# Changing a minibinder against a PRC-barrel protein

The target was a PRC-barrel domain-containing protein from Actinomycetota.

Target sequence: MVPRANDKDRNLVGSEAFDGELKGPWRDARGRKVLDIDGDEVGTLEELYVYEDVPAVHLLEVAGASRRFLIPVDAVTAVGEDGVSIEQSKDAVLGSPEFGPKDAPGPEASCAVYDYYGYPDPLALGEG

The starting design was a helical minibinder of 87 residues.

Starting sequence: EDKLYRVFRAVLRSFYEDEGMDDEEEIEEEAREYYEIAVRVMKENGESLSDDFAFDIFYRLLKNYHPFVTSEKRKRLKAVFKKALAQ

Computed backbone of the complex, before any changes:
């Protein structure tokens, strides 16, 4: 791939490293349980990833019993004191793509999980 | 008032109506915040002018503020967005 038009790729950063402020229900969401469509626990919300230039959650990192999962924000149906709910079953989450080390996910990992869950990823680099 | 701001406000108002929410002060506040972010992002990324990109930013912010919004709603809101732009 030739270099992109800008000086660096649009990057995802963890919410603690994000130089900005998360709004609304996401401010205190880390540490809450993540619940599937039936209310079954998938894991614990460990990190939120945002693009550096758009102050909005893009991906959730969920620490499950067997491994970590990346879940698109599009999958979320509620953020409450009792947990963060998603519209997939736990089995669907268990089948999702694995991603690499615990560093922030790159564009490839983000695209893979968006494709897996069937959500459009409109802010991904590559337009224009 | 800038046209994109008016469009964002109209789409937010439509969303609030759909959800049985009625708070014009919140609609105005959200519309202004989304607008300011969208303009900054488009300017910084040289992606100044795609209506689709502006909607994508709007929807990501809406989803963050109102996590219960579903992908089916996204389709309806995009239609409202395009209609408002055509005015």
């Amino acid at each position: 791939m030739v270099p992109r038009a800008n000086d660096k790729d649009r990057n995802l950063v963890g919410s603690e490293a994000f130089d900005g402020e998360l709004k609304g229900p996401w401010r205190d969401a880390r540490g809450r349980k993540v619940l599937d469509i039936d209310g079954d626990e998938v894991g614990t919300l460990e990190e939120l990833y945002v693009y550096e230039d758009v102050p909005a959650v893009h991906l959730l990192e969920v620490a499950g019993a067997s491994r970590r999962f990346l879940i698109p924000v599009d999958a979320v149906t509620a953020v409450g004191e009792d947990g963060v709910s998603i519209e997939q079953s736990k089995d669907a989450v268990l089948g999702s793509p694995e991603f690499g080390p615990k560093d922030a996910p790159g564009p490839e990992a983000s695209c893979a999980v968006y494709d897996y869950y069937g959500y459009p990823d409109p802010l991904a680099l590559g337009e224009g | 008032e800038d046209k994109l701001y008016r469009v964002f406000r109209a789409v937010l108002r439509s969303f609030y109506e759909d959800e049985g929410m009625d708070d014009e002060e919140e609609i105005e506040e959200e519309a202004r915040e989304y607008y300011e972010i969208a303009v900054r992002v488009m300017k910084e990324n040289g992606e100044s002018l795609s209506d689709d990109f502006a909607f994508d930013i709007f929807y990501r912010l809406l989803k963050n503020y109102h996590p219960f919004v579903t992908s089916e709603k996204r389709k309806r809101l995009k239609a409202v967005f395009k209609k408002a732009l055509a005015q």

The site on the target comprised Arg10, Lys23–Trp26, a loop from Asp53 to Val57, Val73–Val79, and a proline-rich loop around Pro122. It mixed hydrophobic side chains and exposed backbone with scattered charges. The binder faced it mainly with its second and third helices.

All structures and binding outcomes here came from computation, not measurement. Each design made two changes to the binder and was compared with the running best, initially the starting design.

## Design 1

Phe53→Met and Lys63→Glu, both in helix 3, weakened predicted binding. Phenylalanine had rested against target Arg10 and Leu123, whereas methionine only grazed Arg10. Glu63 lost lysine's hydrogen bond to the backbone of target Val76 and brought a negative charge near target Asp74, a likely source of repulsion.

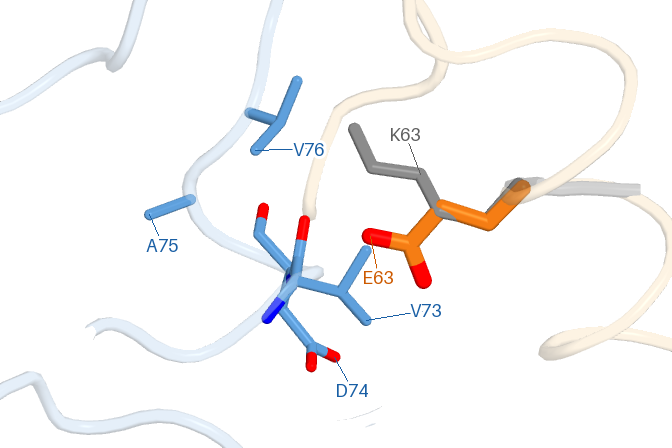
Lys63→Glu near target Val73, Asp74 and Val76, with the old side chain gray, the new one orange and target residues blue. Dashes in these pictures mark polar contacts in a single prediction; the discussion ignores those that don't recur across predictions.

## Design 2

With Asp56→Phe and Asn64→Leu in helix 3, predicted binding was about the same. Phe56 extended its contact from target Pro122 to Leu123. Leu64 gave up asparagine's hydrogen bond to the backbone of target Val57, but its own backbone still bonded to target Trp26. Added nonpolar contact may have offset the loss.

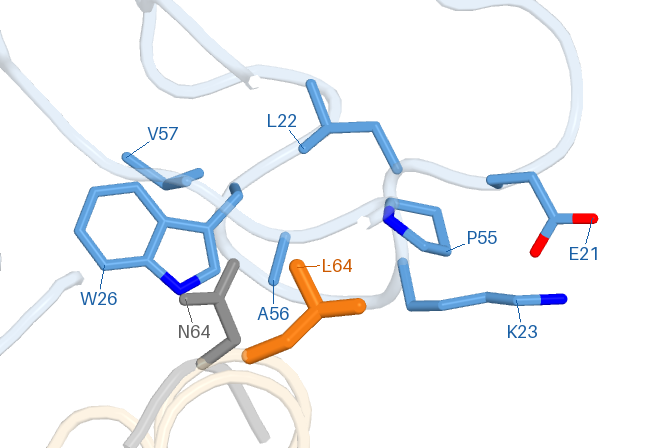
Asn64→Leu among target Trp26, Ala56 and Val57.

## Design 3

Lys63→Arg and Pro67→Val gave weaker predicted binding. Arg63 kept the bond to target Val76 and added one to the Val73 backbone. In the loop after helix 3, however, proline had nestled against target Pro25, Trp26 and Val79, and valine reached only Pro25. Binder Asn64 also lost its backbone bond to Trp26. The extra polar contact apparently could not compensate.

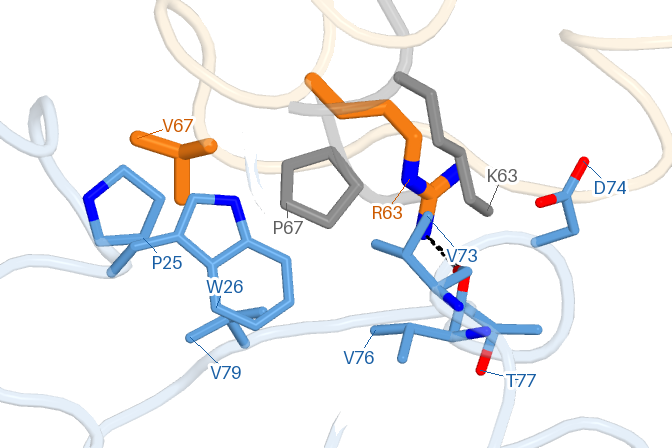
Lys63→Arg and Pro67→Val beside target Pro25, Trp26, Val73 and Val79.

## Design 4

Predicted binding was stronger with Asn45→Leu and Tyr59→Trp, and this became the running best. In helix 2, Leu45 traded hydrogen bonds with target Arg10 and Asp53 for hydrophobic contact with Leu125. In helix 3, tyrosine had only brushed target Asp74, whereas tryptophan, whose ring NH suits a carboxylate, hydrogen-bonded to it. Either change could have contributed.

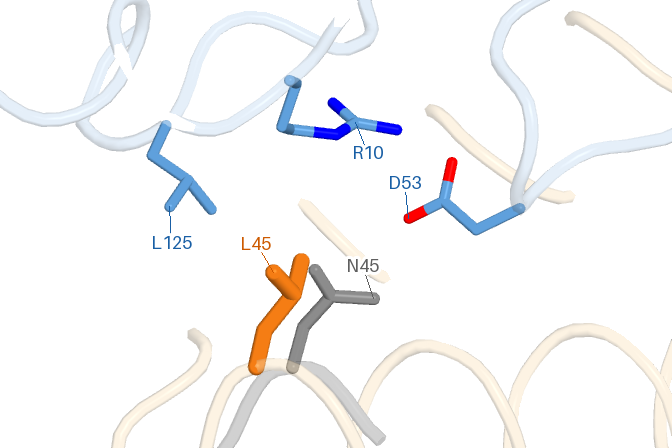
Asn45→Leu near target Arg10, Asp53 and Leu125.

## Design 5

Leu45→Ala and Phe53→Met left predicted binding essentially unchanged. Both positions lost contact with target Leu125, though Met53 still met Leu123. Packing on Leu125 therefore seemed dispensable. The tolerance of methionine also pointed toward Glu63 as the liability in design 1, although the backgrounds differed.

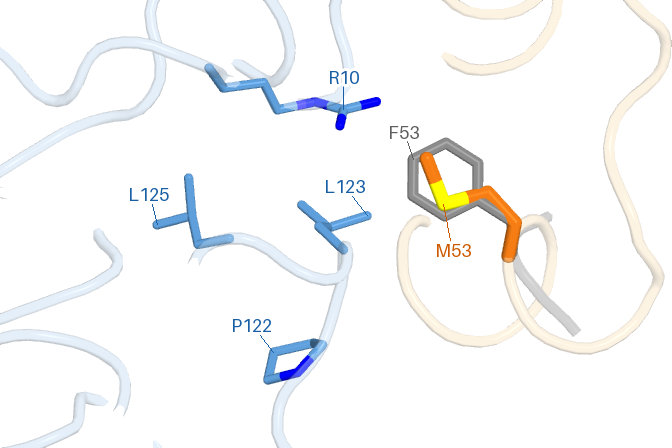
Phe53→Met near target Leu123 and Leu125.

## Design 6

Asn64→Tyr with Pro67→Gln made predicted binding much weaker. Tyr64 spread onto target Lys23 and Pro55 but lost asparagine's bonds to Trp26 and Val57. Gln67 bonded to the backbone of target Val79 while leaving Pro25 and Trp26. The binder shifted, breaking the salt bridge from its Glu33 to target Lys23 and the bond from its Trp59 to target Asp74. The larger side chains may not have fitted the original arrangement.

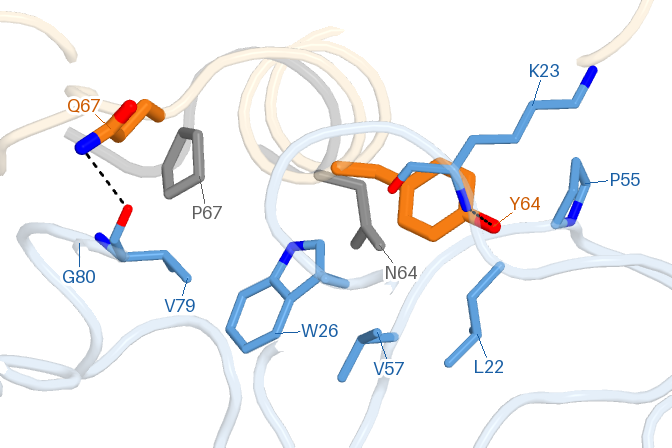
Asn64→Tyr and Pro67→Gln among target Lys23, Trp26, Pro55 and Val79.

## Design 7

After Asp56→Glu and Asn64→Arg, predicted binding was far weaker. Each placed like charges together: binder Glu56 near target Asp121, and binder Arg64 near target Lys23. Arg64 also lost the bonds to target Trp26 and Val57, and the Lys23 salt bridge disappeared. Repulsion and bulk were both plausible causes.

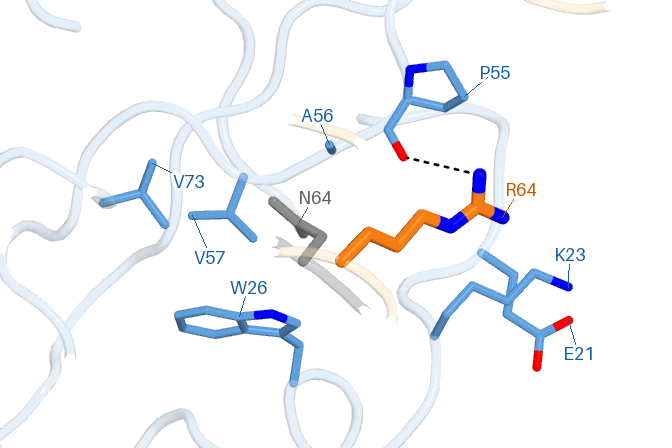
Asn64→Arg near target Lys23, Trp26, Pro55 and Val57.

## Design 8

Asp56→Met and Arg60→Leu made little difference to predicted binding. Met56 stayed against target Pro122. Arg60, in helix 3, had formed a salt bridge with target Asp74, a hydrogen bond with Tyr114 and broad nonpolar contacts, of which leucine kept only Pro122. The contacts did not explain why this loss was tolerated.

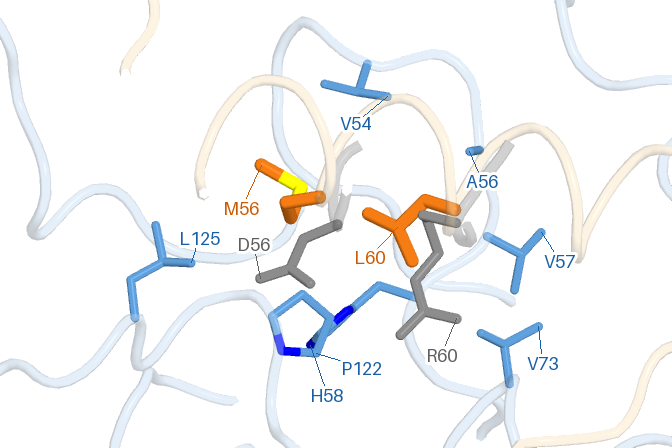
Arg60→Leu and Asp56→Met near target Ala56, Val73 and Pro122.

## Design 9

Predicted binding held steady with Glu33→Asp and Glu44→Lys in helix 2. The shorter Asp33 still formed the salt bridge with target Lys23. Lys44 removed a negative charge from beside target Asp53 but scarcely reached that residue, which may be why the charge reversal brought no evident gain.

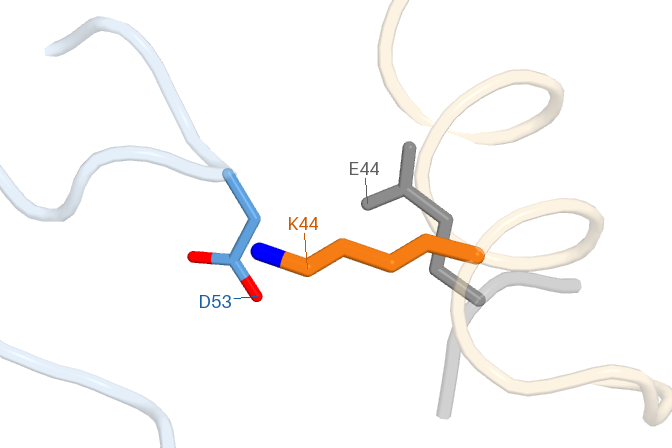
Glu44→Lys near target Asp53.

## Design 10

Asp56→Gly and Tyr65→Asp strengthened predicted binding, giving a new running best. At the end of helix 3, tyrosine had simply leaned on target Lys23, while aspartate added a salt bridge. Gly56 largely withdrew from target Pro122, which binder Trp59 now touched, and binder Asn64 gained another hydrogen bond to target Trp26. Charge pairing, a closer fit or both may have helped.

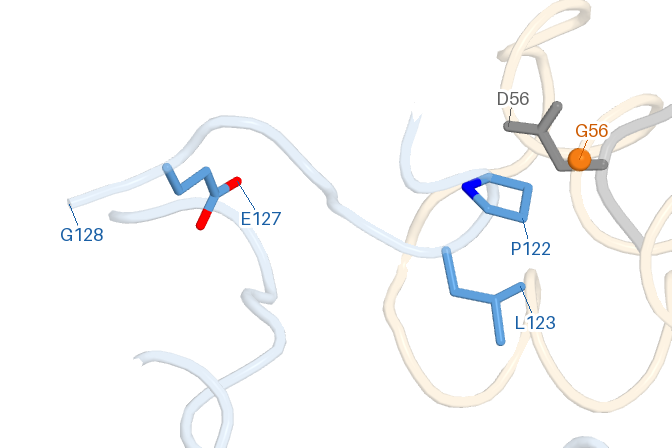
Asp56→Gly beside target Pro122 and Leu123.

## Design 11

Phe53→Trp and Thr70→Ser produced no clear change in predicted binding. The larger ring exchanged target Leu123 for Arg10 and kept Leu125, suggesting an accommodating surface. Binder Thr70, in the loop before helix 4, had only skimmed target Thr77, so serine had little to lose.

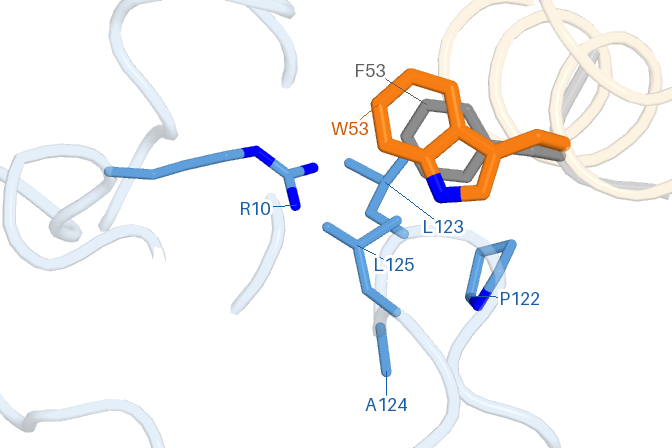
Phe53→Trp among target Arg10, Leu123 and Leu125.

## Design 12

With Arg40→Lys and Glu47→Gln, predicted binding stayed level. Lys40, in helix 2, lost arginine's hydrogen bond to the backbone of target Asp53, which thus appeared nonessential. Binder position 47, in the following loop, made no lasting contact before or after.

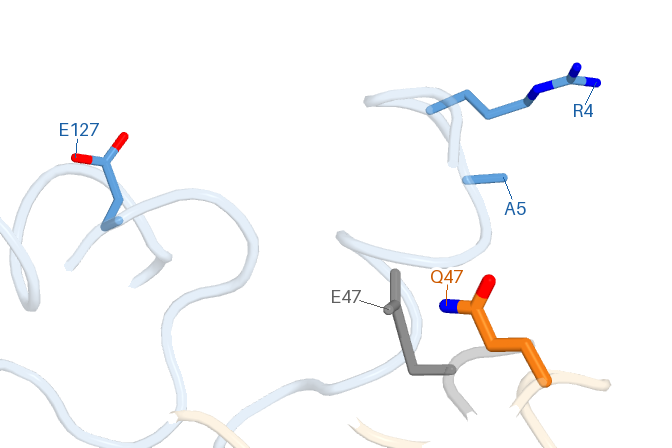
Glu47→Gln with target Arg4, Ala5 and Glu127.

## Design 13

Trp59→Asn and Asn64→Met led to weaker predicted binding. The small Asn59 lost the bond to target Asp74 and most contact with Pro122. Met64 kept its backbone bond to target Trp26 but could not replace asparagine's side-chain hydrogen bonds. Since leucine had been tolerated at 64, losing tryptophan was a plausible cause, though it was not isolated.

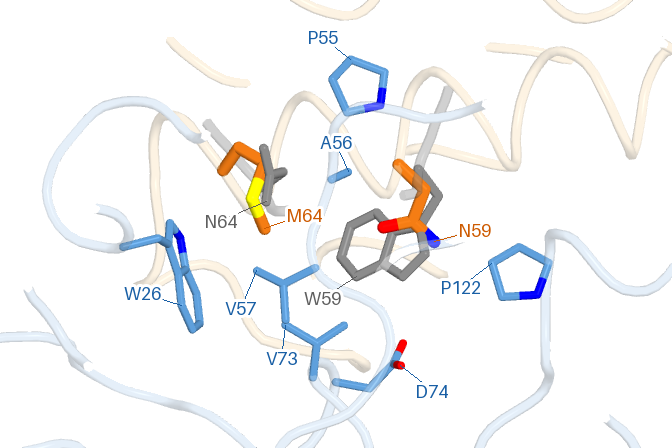
Asn64→Met and Trp59→Asn near target Trp26, Val57, Asp74 and Pro122.

## Design 14

Predicted binding was weaker with Glu33→Asp and Ile37→Phe in helix 2. Phe37 added target Val54 to isoleucine's contact with Pro55. Yet Asp33 no longer reached target Lys23, and binder Arg40 and Val41 lost contact with target Asp53. Because Asp33 had kept its salt bridge in design 9, the bulky ring may have nudged the helix away.

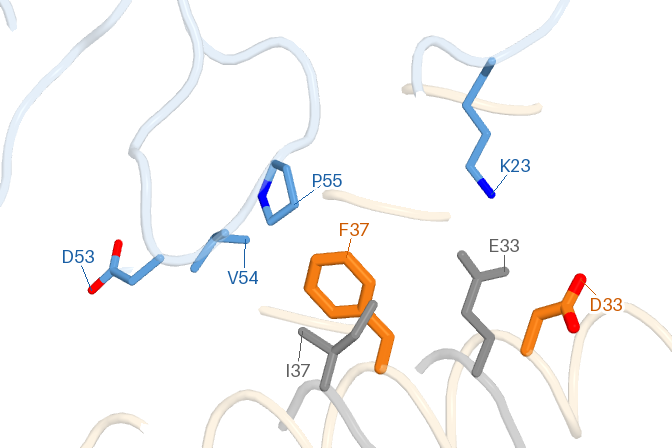
Ile37→Phe and Glu33→Asp near target Lys23, Val54 and Pro55.

## Design 15

Arg40→His and Lys63→Thr weakened predicted binding greatly. Neither new residue kept a steady contact. Losing the bond from position 40 had been tolerated in design 12, so suspicion fell on Thr63. It was probably too short to lie along target Val73 and Asp74 and reach the Val76 backbone, as lysine had.

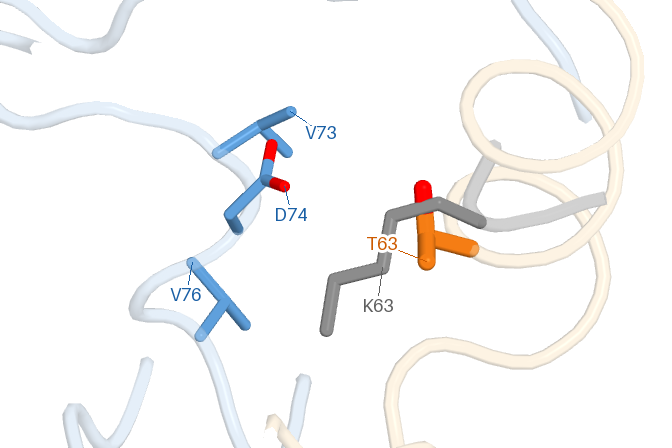
Lys63→Thr near target Val73, Asp74 and Val76.

## Design 16

Leu45→Phe and Glu47→Asp had little effect on predicted binding. Leucine by then only grazed target Asn6 and Arg10, while phenylalanine lay against Arg10. Asp47, like glutamate, stayed clear of the target. Both positions appeared peripheral.

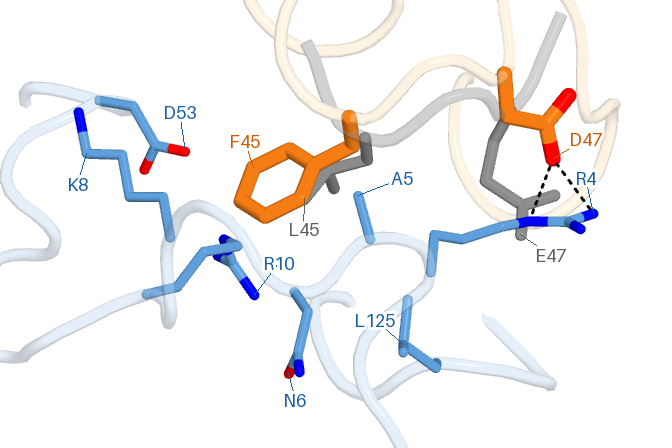
Leu45→Phe and Glu47→Asp with target Asn6, Arg10 and Asp53.

## Design 17

Glu44→Asp and Asp65→Thr left predicted binding about where it was. Asp44 drew back from the like charge of target Asp53, while Thr65 lost the salt bridge with target Lys23. The effects may have cancelled, or that bridge may have mattered less than design 10 suggested.

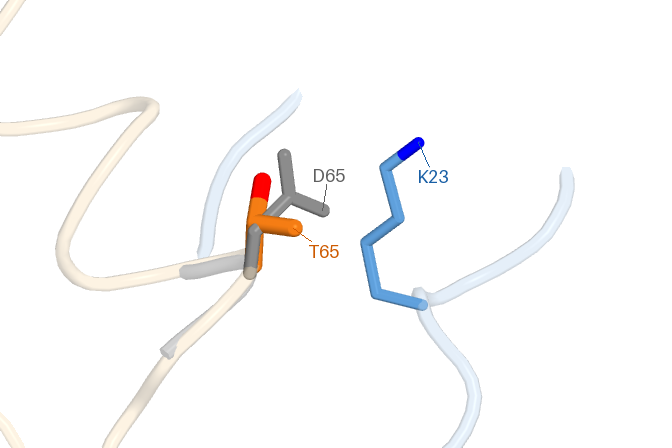
Asp65→Thr near target Lys23.

## The overall best

Design 10 was the best, carrying Asn45→Leu, Asp56→Gly, Tyr59→Trp and Tyr65→Asp. Its predicted binding was much stronger than the starting design's, and its interface was modelled with confidence.

Final sequence: EDKLYRVFRAVLRSFYEDEGMDDEEEIEEEAREYYEIAVRVMKELGESLSDDFAFGIFWRLLKNDHPFVTSEKRKRLKAVFKKALAQ

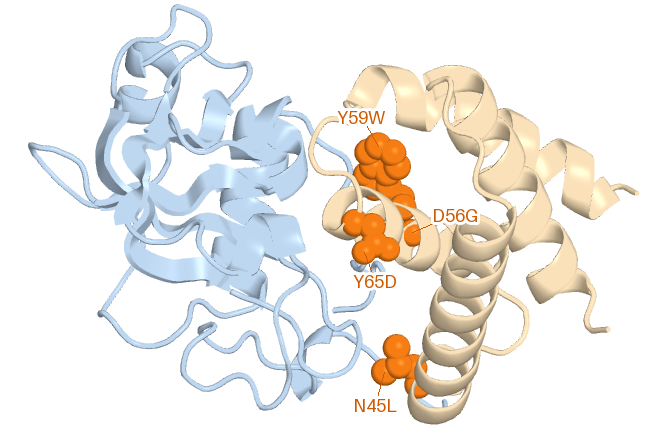
The final complex, with the target pale blue, the binder pale orange and side chains that differ from the start as orange spheres.

## What this target wants

Changes always came in pairs, so single-position preferences remained inferences. The predictions favored an interface carried by helix 3 and the loop after it. Binder Lys63 reached the backbone of target Val76, a compact Asn64 bonded to target Trp26 and Val57, and Pro67 sat against target Pro25, Trp26 and Val79. Every design replacing Lys63 or Pro67 had weaker predicted binding.

They also favored a large hydrogen-bond donor, tryptophan, at binder position 59 between target Asp74 and Pro122, and glycine at 56 together with aspartate at 65. Acidic binder residues at 33 and 65 complemented target Lys23, although threonine was tolerated at 65. Binder positions 44, 45, 47 and 53 were permissive, and even the well-connected Arg60 could be replaced.

The predictions argued against acidic or short side chains at binder position 63, tyrosine or arginine at 64, an aromatic ring at 37, and like charges beside target Lys23, Asp74 or Asp121.